A tryptophan on a proline-containing loop was the most distinctive residue of the site studied here, on the signal recognition particle 19 kDa protein of a Candidatus Bathyarchaeota archaeon.

Target sequence: MRKKDKTVIWPAYFDSNRTRKMGRRISKNLAVRSPKINEIVNVVSKLGFQCELNPDISYPKKPWVRTGLLLIEKRYSKGELINKIAANLVKNRANPIRNEKKKS

Starting minibinder, 74 residues: DEYEEDRAEFIAYMREYVRSVREYARKNGLSKRQIREVRQLFRNMVRFWRNRFGGSEEEYREIREELEEILESQ

Folding the sequences together gives this model.
Amino acid sequence: MRKKDKTVIWPAYFDSNRTRKMGRRISKNLAVRSPKINEIVNVVSKLGFQCELNPDISYPKKPWVRTGLLLIEKRYSKGELINKIAANLVKNRANPIRNEKKKS
Amino acid sequence: DEYEEDRAEFIAYMREYVRSVREYARKNGLSKRQIREVRQLFRNMVRFWRNRFGGSEEEYREIREELEEILESQ
């Protein structure tokens, strides 16, 4: 049975360190440095999508680095989904919960 | 459509993966640990391919054979 109701999302799509030839799917200004699969899962979950995480998939240029990929329930075109994820990744990086800074 | 684009992208990823392993091995050689890890990671990609796209062995057989040739030469 085909799974045409889902689409594949790679972290490389959102990586400002990559060229479009190397997998980036959005403009560099809208991308983030070295996006992690867990950041994308968090965004997708907050957007209300069901997704399947495949964490032990590597990408080509560093064969031992596991970037993972997601299968995401298709409610929009793939392009619209990519844009929504990108916007939220940028927002999350602008307000990082993990990096508390001194108040002053 | 988007399914066929995802399918084509993934098989191209598998080819590029093997090309990257070949280039690394040519330049640096591979340890026994690295060989085991590459086999594991490629097996993960094949499992995903089969589950998601229903792909036949023919579509990845040449890629797997190329990978094994590299690993056996180490």

All structures and outcomes were computed, and none was checked by experiment.

In the starting model, that tryptophan, target W64, lay against the region where the binder's first two helices joined. Helix 1 ran from target K74 and K78, past W10, to the loop holding P60 and P63. Helix 2 returned along target R66, I57 and N54 to L71. Each mutant was built on the running best and compared with it, and all mutated positions belonged to the binder.

## Mutant 1

The mutations were E to Y at position 16, E to K at 37, V to L at 38 and N to H at 44. Computed binding went down sharply. Binder E16 had formed a salt bridge with target K61, while helix 2 had met target W64 through positions 37 and 38 and the target D56 backbone through position 44. No reliable complex emerged, leaving the cause uncertain, although removing acidic residues beside a basic loop may have contributed.

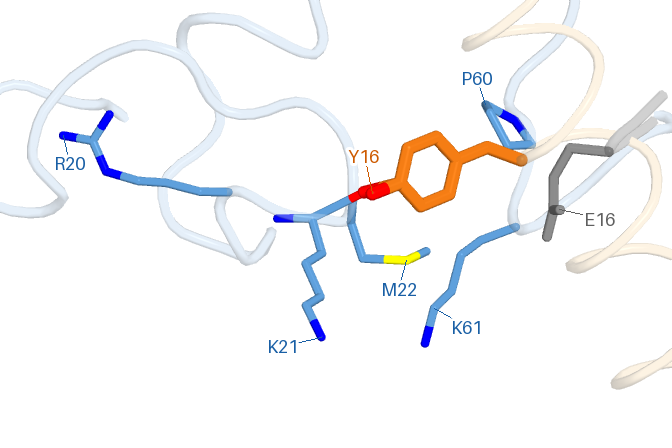
E to Y at position 16 near target P60 and K61, with the old side chain gray, the new one orange and target residues blue. These views use one predicted model apiece and draw its polar contacts as dashes; a bond that most other predictions lack is treated as absent in the text.

## Mutant 2

E to D at position 2 and N to R at 51 were together favored by the calculation. At the start of helix 1, binder D2 kept the salt bridge to target K74 but gave up a hydrogen bond to the target K78 backbone. On helix 2, where asparagine had lacked a stable partner, the longer, positive arginine paired with target E52 and hydrogen-bonded to target N54, a plausible source of the gain. Both mutations were carried forward.

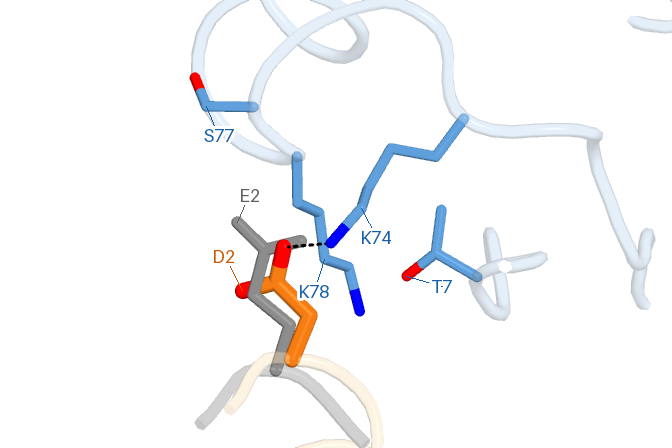
E to D at position 2, with target K74 and K78.

## Mutant 3

This mutant combined E to L at position 9, Y to A at 13 and N to H at 44, and it underperformed in silico. Leucine still lay against target Y13 but could neither hydrogen-bond to it nor pair with target R25. Alanine lost the tyrosine's contacts with target Y59 and P60, and histidine lost the bond to the target D56 backbone. The binder shifted, also breaking polar contacts at the start of helix 1.

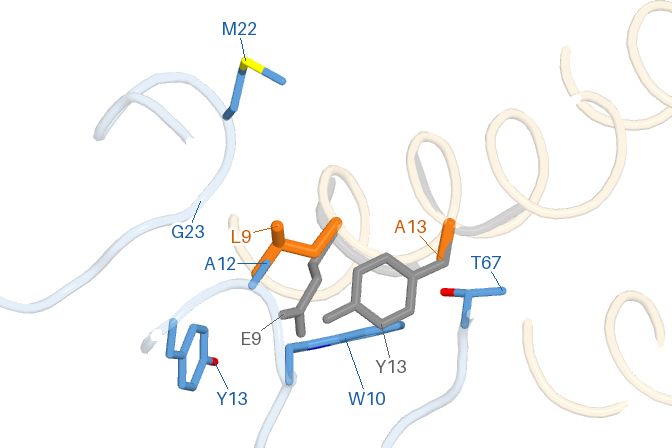
E to L at position 9 and Y to A at 13 near target W10 and Y13, with the old binder overlaid on the new pose.

## Mutant 4

For S to E at position 20 and V to L at 21, the predicted effect was negative. Both helix 1 positions lost contact with target P63, and the serine's hydrogen bond to the target P60 backbone disappeared. Binder Q34 and E37 also lost interactions with target W64, suggesting that the larger side chains fitted poorly against the loop.

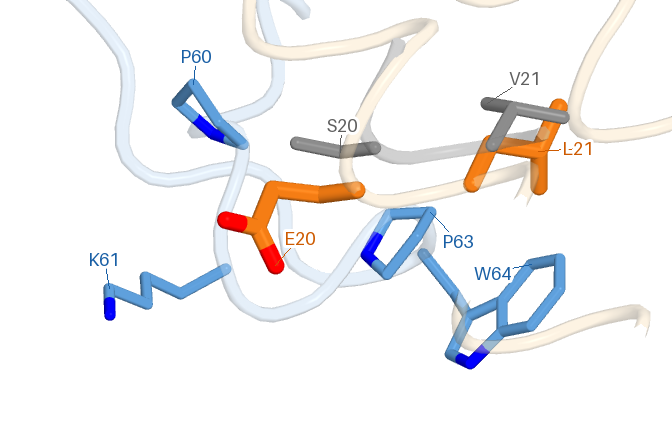
S to E at position 20 and V to L at 21, with target P60, K61, P63 and W64.

## Mutant 5

D to Q at position 2, Y to L at both 13 and 24, and L to W at 41 were strongly disfavored by the calculation. Neutral glutamine lost the salt bridge to target K74. The leucines retained the tyrosines' partners without their aromatic surfaces, while the bulky tryptophan met target I57 and S58 instead of R66. Binder F10 and Y17 lost contacts too, so no single cause stood out.

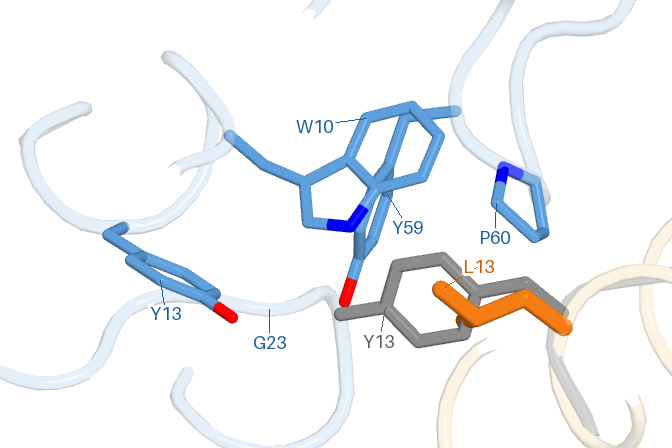
Y to L at position 13, with target W10, Y59 and P60.

## Mutant 6

With D to E at position 2 and F to Y at 48, computed binding fell steeply. The binder could not be placed reliably. Its F48 had rested on target V8, N54, I57 and L69, a mostly nonpolar patch where burying a hydroxyl could be costly. Because glutamate merely restored the starting residue, tyrosine was the likelier cause.

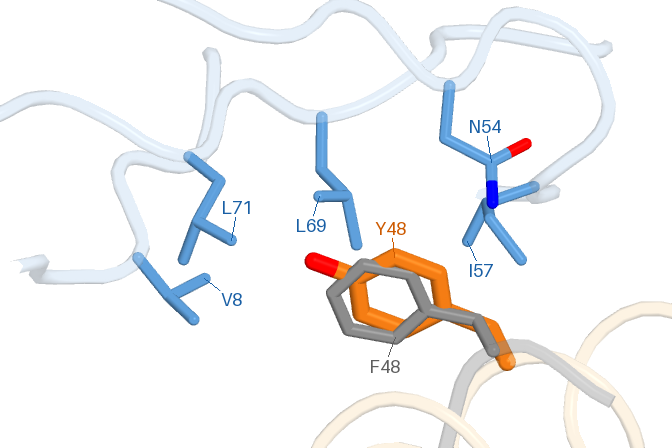
F to Y at position 48, with target V8, N54, I57 and L69.

## Mutant 7

K to R at position 32, L to I at 41, R to D at 51 and R to V at 52, all on helix 2, lowered computed binding. Aspartate lost the links to target E52 and N54, and valine could not replace arginine's hydrogen bond to the target K6 backbone. Isoleucine added contacts with target S58 and W64, although other binder residues lost interactions with that tryptophan. Position 32 remained without a stable partner.

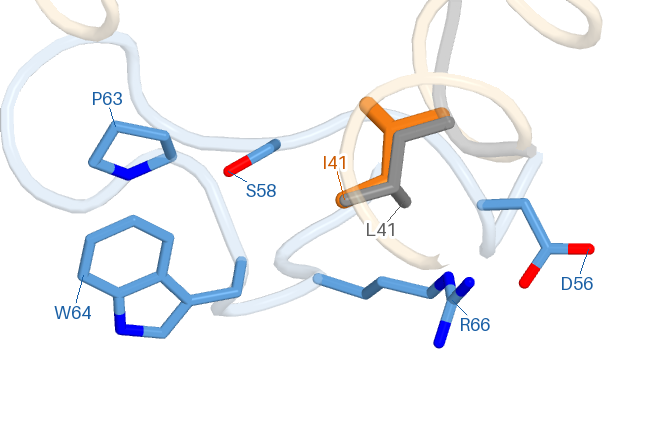
L to I at position 41, with target S58, W64 and R66.

## Mutant 8

D to E at position 2 with Y to F at 17 left computed binding essentially unchanged, and the running best stayed. Glutamate regained the hydrogen bond to the target K78 backbone. Phenylalanine still touched target S58 and P63 but lacked the hydroxyl that had bonded to the proline's backbone. Either both bonds mattered little or their effects cancelled.

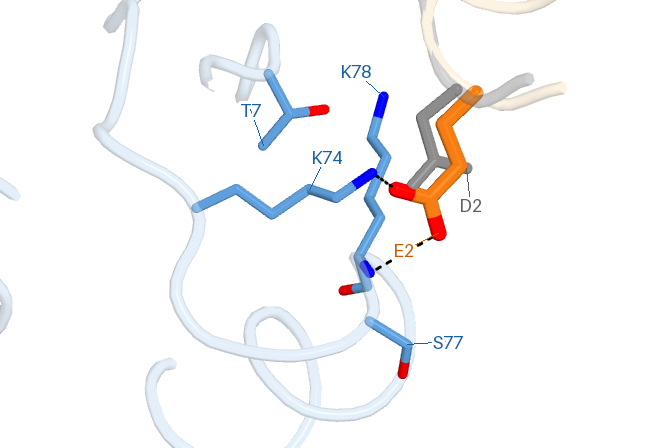
D to E at position 2, with target K74 and K78.

## Mutant 9

The pair Y to W at position 17 and N to R at 44 underperformed in silico. Tryptophan hydrogen-bonded to target S58 in place of the P63 backbone. Arginine traded a backbone bond for a salt bridge with target D56, but approached the positive target R66. That repulsion, or binder F48's lost contacts with target V8 and I57, may have outweighed the gains.

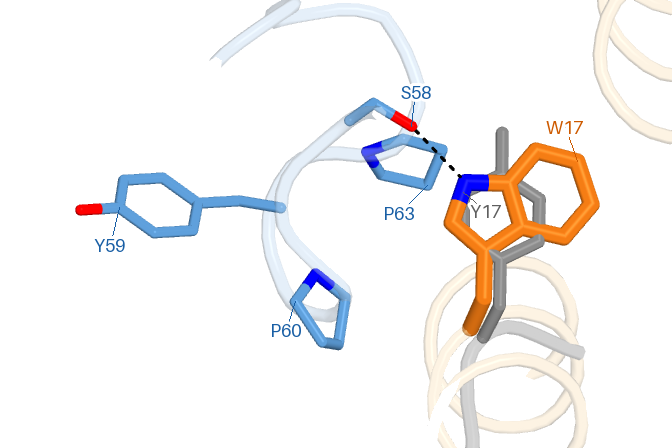
Y to W at position 17, with target S58 and P63.

## Mutant 10

The mutations were Y to T at position 17, S to A at 20, V to A at 21 and L to I at 41. Computed binding went up, and all four entered the running best. The smaller helix 1 residues gave up hydrogen bonds to the target backbone, yet isoleucine reached target I57, S58 and W64 as well as R66. Binder E37 also gained a salt bridge to target R66. Trimming helix 1 may have let the loop settle against helix 2, which could explain why the same isoleucine had not sufficed in mutant 7.

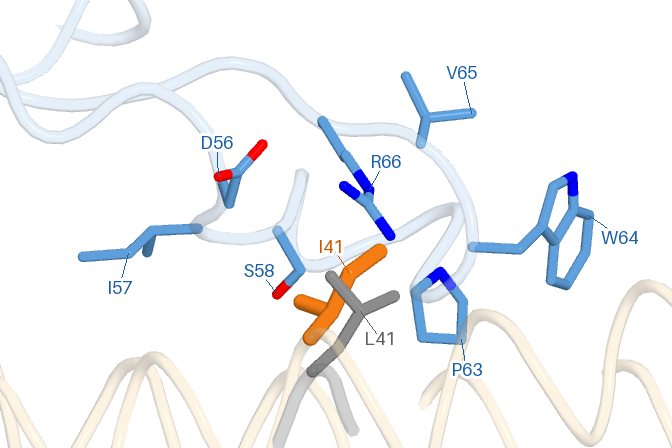
L to I at position 41, with target I57, S58, W64 and R66.

## Mutant 11

Q to H at position 34 and E to D at 37 had a negative predicted effect. Both new residues still touched target W64, but aspartate, one methylene shorter, lost the salt bridge to target R66. Binder I41 also came away from target I57 and S58. Reach, as well as charge, appeared to matter at position 37.

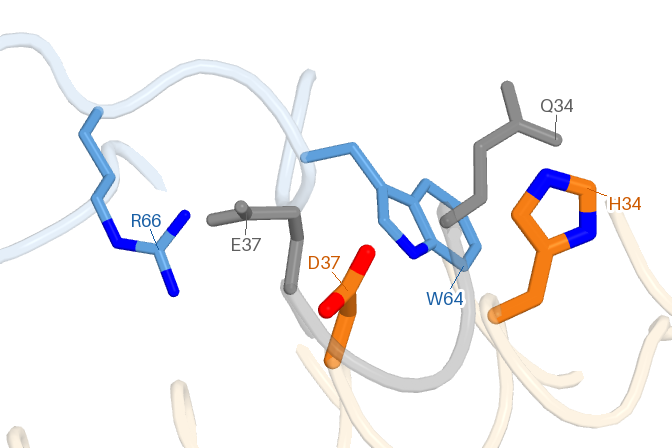
E to D at position 37 and Q to H at 34, with target W64 and R66.

## Mutant 12

Together, F to Y at position 10, A to S at 20, L to F at 30 and N to D at 44 underperformed by a wide margin in silico. Positions 10 and 30 kept their partners, and serine regained its bond to the target P60 backbone. Aspartate paired with target R66 but lost the backbone bond to target D56 and brought a like charge beside it, one possible source of the penalty.

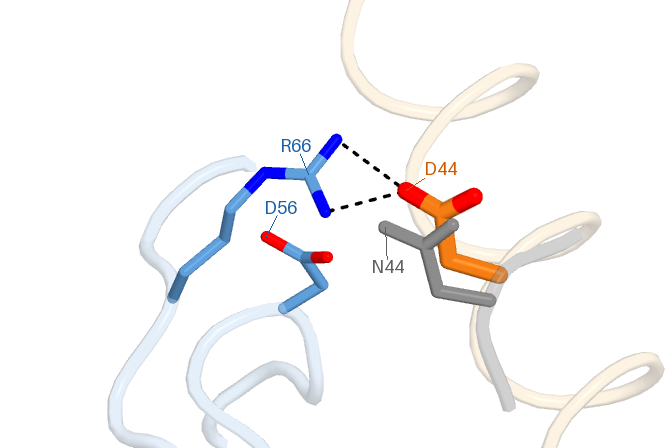
N to D at position 44, with target D56 and R66.

## Mutant 13

For A to S at position 20 and R to V at 52, the predicted effect was about neutral, and neither was kept. Serine bonded to the target P60 backbone but left target P63. Valine stayed against target L71 while losing backbone bonds to target K3 and K6. Those bonds seemed dispensable, unless the serine compensated.

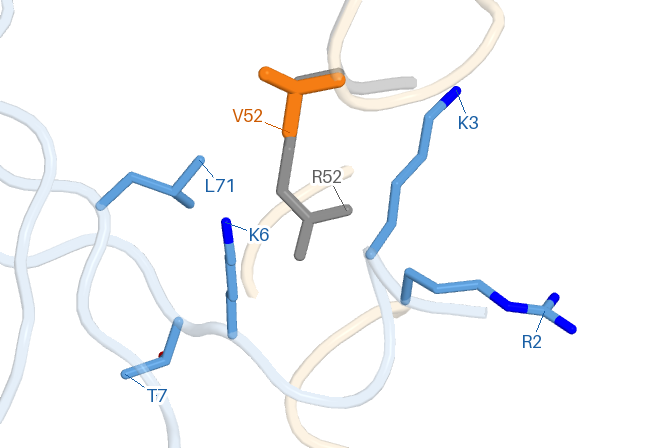
R to V at position 52, with target K3, K6 and L71.

## Mutant 14

M to A at position 45 with I to L at 63 outperformed the running best in silico and replaced it. Alanine only grazed target I57, which methionine had covered, and binder F10 and Y13 now contacted that residue instead. Binder E9 gained a hydrogen bond to target W10, while binder N44 and F48 lost some contacts. Removing bulk may have let helix 1 sit closer, although an indirect effect of position 63, off the interface on helix 3, was not excluded.

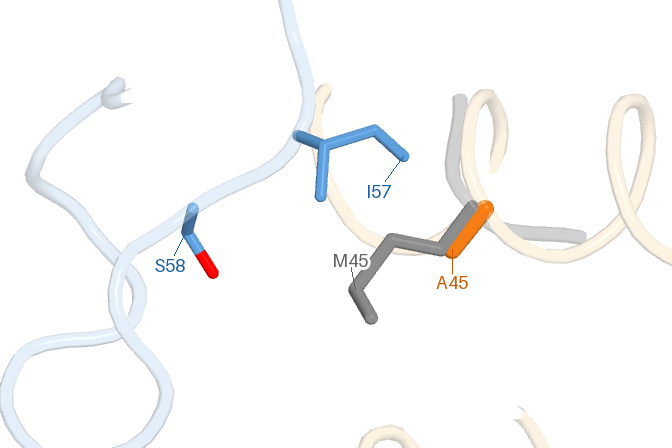
M to A at position 45, with target I57 and S58.

## Mutant 15

After V to E at position 38, N to H at 44 and G to E at 54, computed binding dropped markedly. Binder E38 hydrogen-bonded to target W64 but lost target P63, and histidine lost a hydrogen bond to target N54. Placing a charge in nonpolar packing may have been costly, and helix 1 lost contacts as well. A new salt bridge from binder loop residue E54 to target K3 did not compensate.

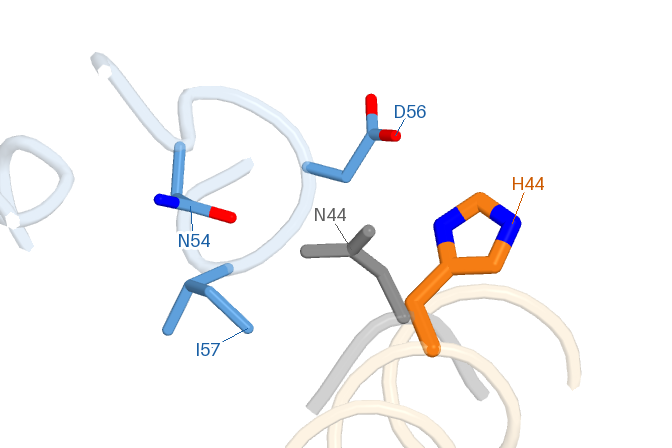
N to H at position 44, with target N54, D56 and I57.

## Mutant 16

A to R at position 20, L to S at 30 and R to L at 51 had a strongly negative predicted effect. Arginine lay on target P60 and P63 rather than K61. The small, polar serine no longer held target W64, and leucine forfeited the salt bridge to target E52, though its backbone bonded to target K3. Any of these changes could have contributed.

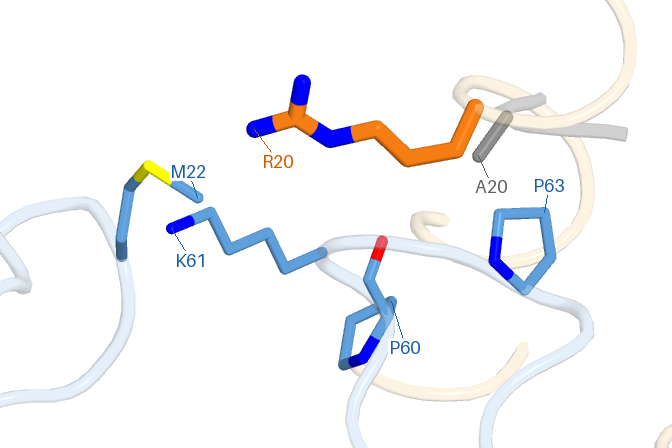
A to R at position 20, with target P60, K61 and P63.

## Mutant 17

E to D at position 9, L to F at 30 and Q to I at 34 were heavily disfavored by the calculation. Aspartate kept polar links to target Y13 and R25 but lost those to target W10 and K78, consistent with its shorter reach. Phenylalanine stayed on target W64, whereas isoleucine only brushed it and binder E37 lost contact with it.

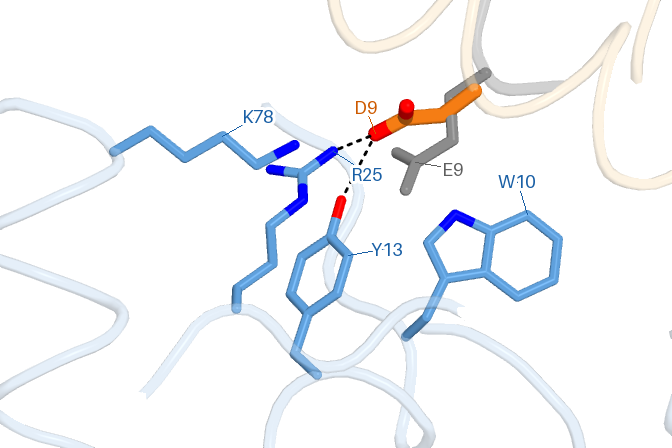
E to D at position 9, with target W10, Y13, R25 and K78.

## Mutant 18

For E to R at position 23, Y to W at 24 and Q to S at 40, the predicted effect was positive, and all three were retained. Where tyrosine had touched only target W64, the larger tryptophan also covered target K62 and hydrogen-bonded to the target K61 backbone. This was a plausible, though not isolated, source of the gain, since arginine sat near the like charge of target K61 and serine lost a hydrogen bond to target R66.

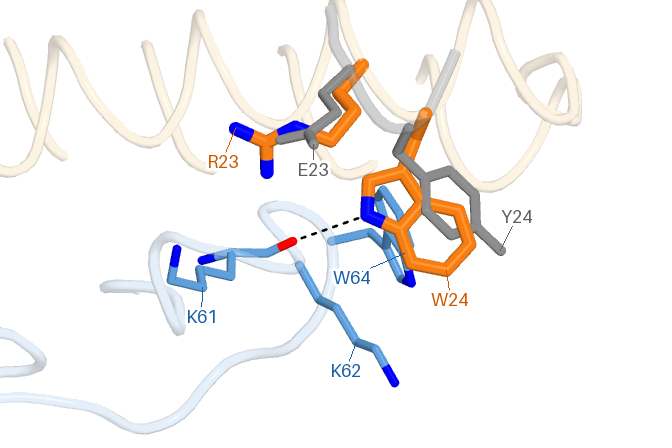
Y to W at position 24 and E to R at 23, with target K61, K62 and W64.

## Mutant 19

With E to D at position 5, E to N at 9, Y to G at 13 and I to K at 41, computed binding went far down. Position 5 had no stable partner before or after. Asparagine lost the polar network with target W10, Y13 and R25. Glycine, which also tends to destabilize helices, removed the ring that had spanned target W10, I57, S58 and P60. Lysine's new hydrogen bonds to target S58 and the loop backbone did not make up the difference.

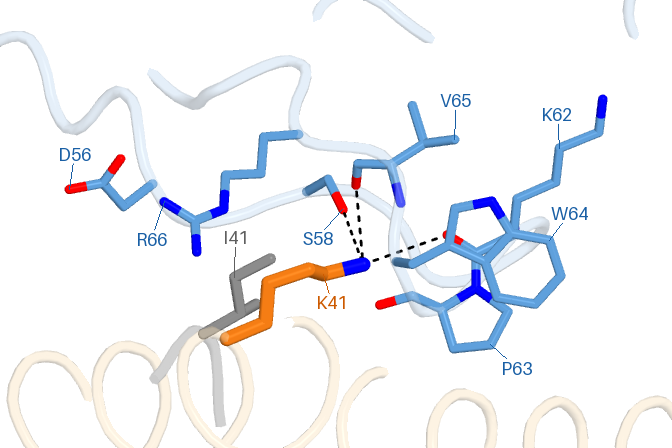
I to K at position 41, with target S58, K62, P63 and V65.

## The resulting design

The overall best was mutant 18, which also carried the mutations of mutants 2, 10 and 14 and far outperformed the starting design in silico.

Final sequence: DDYEEDRAEFIAYMRETVRAARRWARKNGLSKRQIREVRSIFRNAVRFWRRRFGGSEEEYRELREELEEILESQ

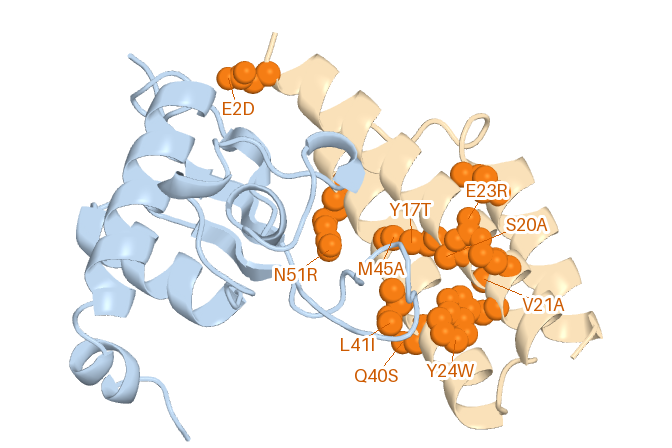
The whole final complex, with the target pale blue, the binder pale orange and side chains that differ from the start as orange spheres.

Because mutations always came in groups, preferences at single positions remained inferences. On binder helix 1, the predictions favored acidic residues at positions 2, 6, 9 and 16, facing target K74, K78, R25 and K61 respectively, with the full length of glutamate at 9. They favored aromatic rings at 10 and 13 over target W10 and I57, compact residues at 20 and 21 beside the target loop, threonine at 17 and tryptophan at 24.

Beyond that helix, the favored binder surrounded target W64 with its own L30, Q34, V38 and I41. It placed glutamate at 37 toward target R66, neutral asparagine at 44 beside target D56, alanine at 45, phenylalanine at 48 on target V8 and L69, and retained arginine at 51. The changes to avoid, as computed, were shortening positions 9, 13 or 37, putting long charged residues at 20, introducing charge at 38, 41 or 44, and adding a hydroxyl at 48. New hydrogen bonds or salt bridges repeatedly failed to raise predicted binding when existing packing was lost.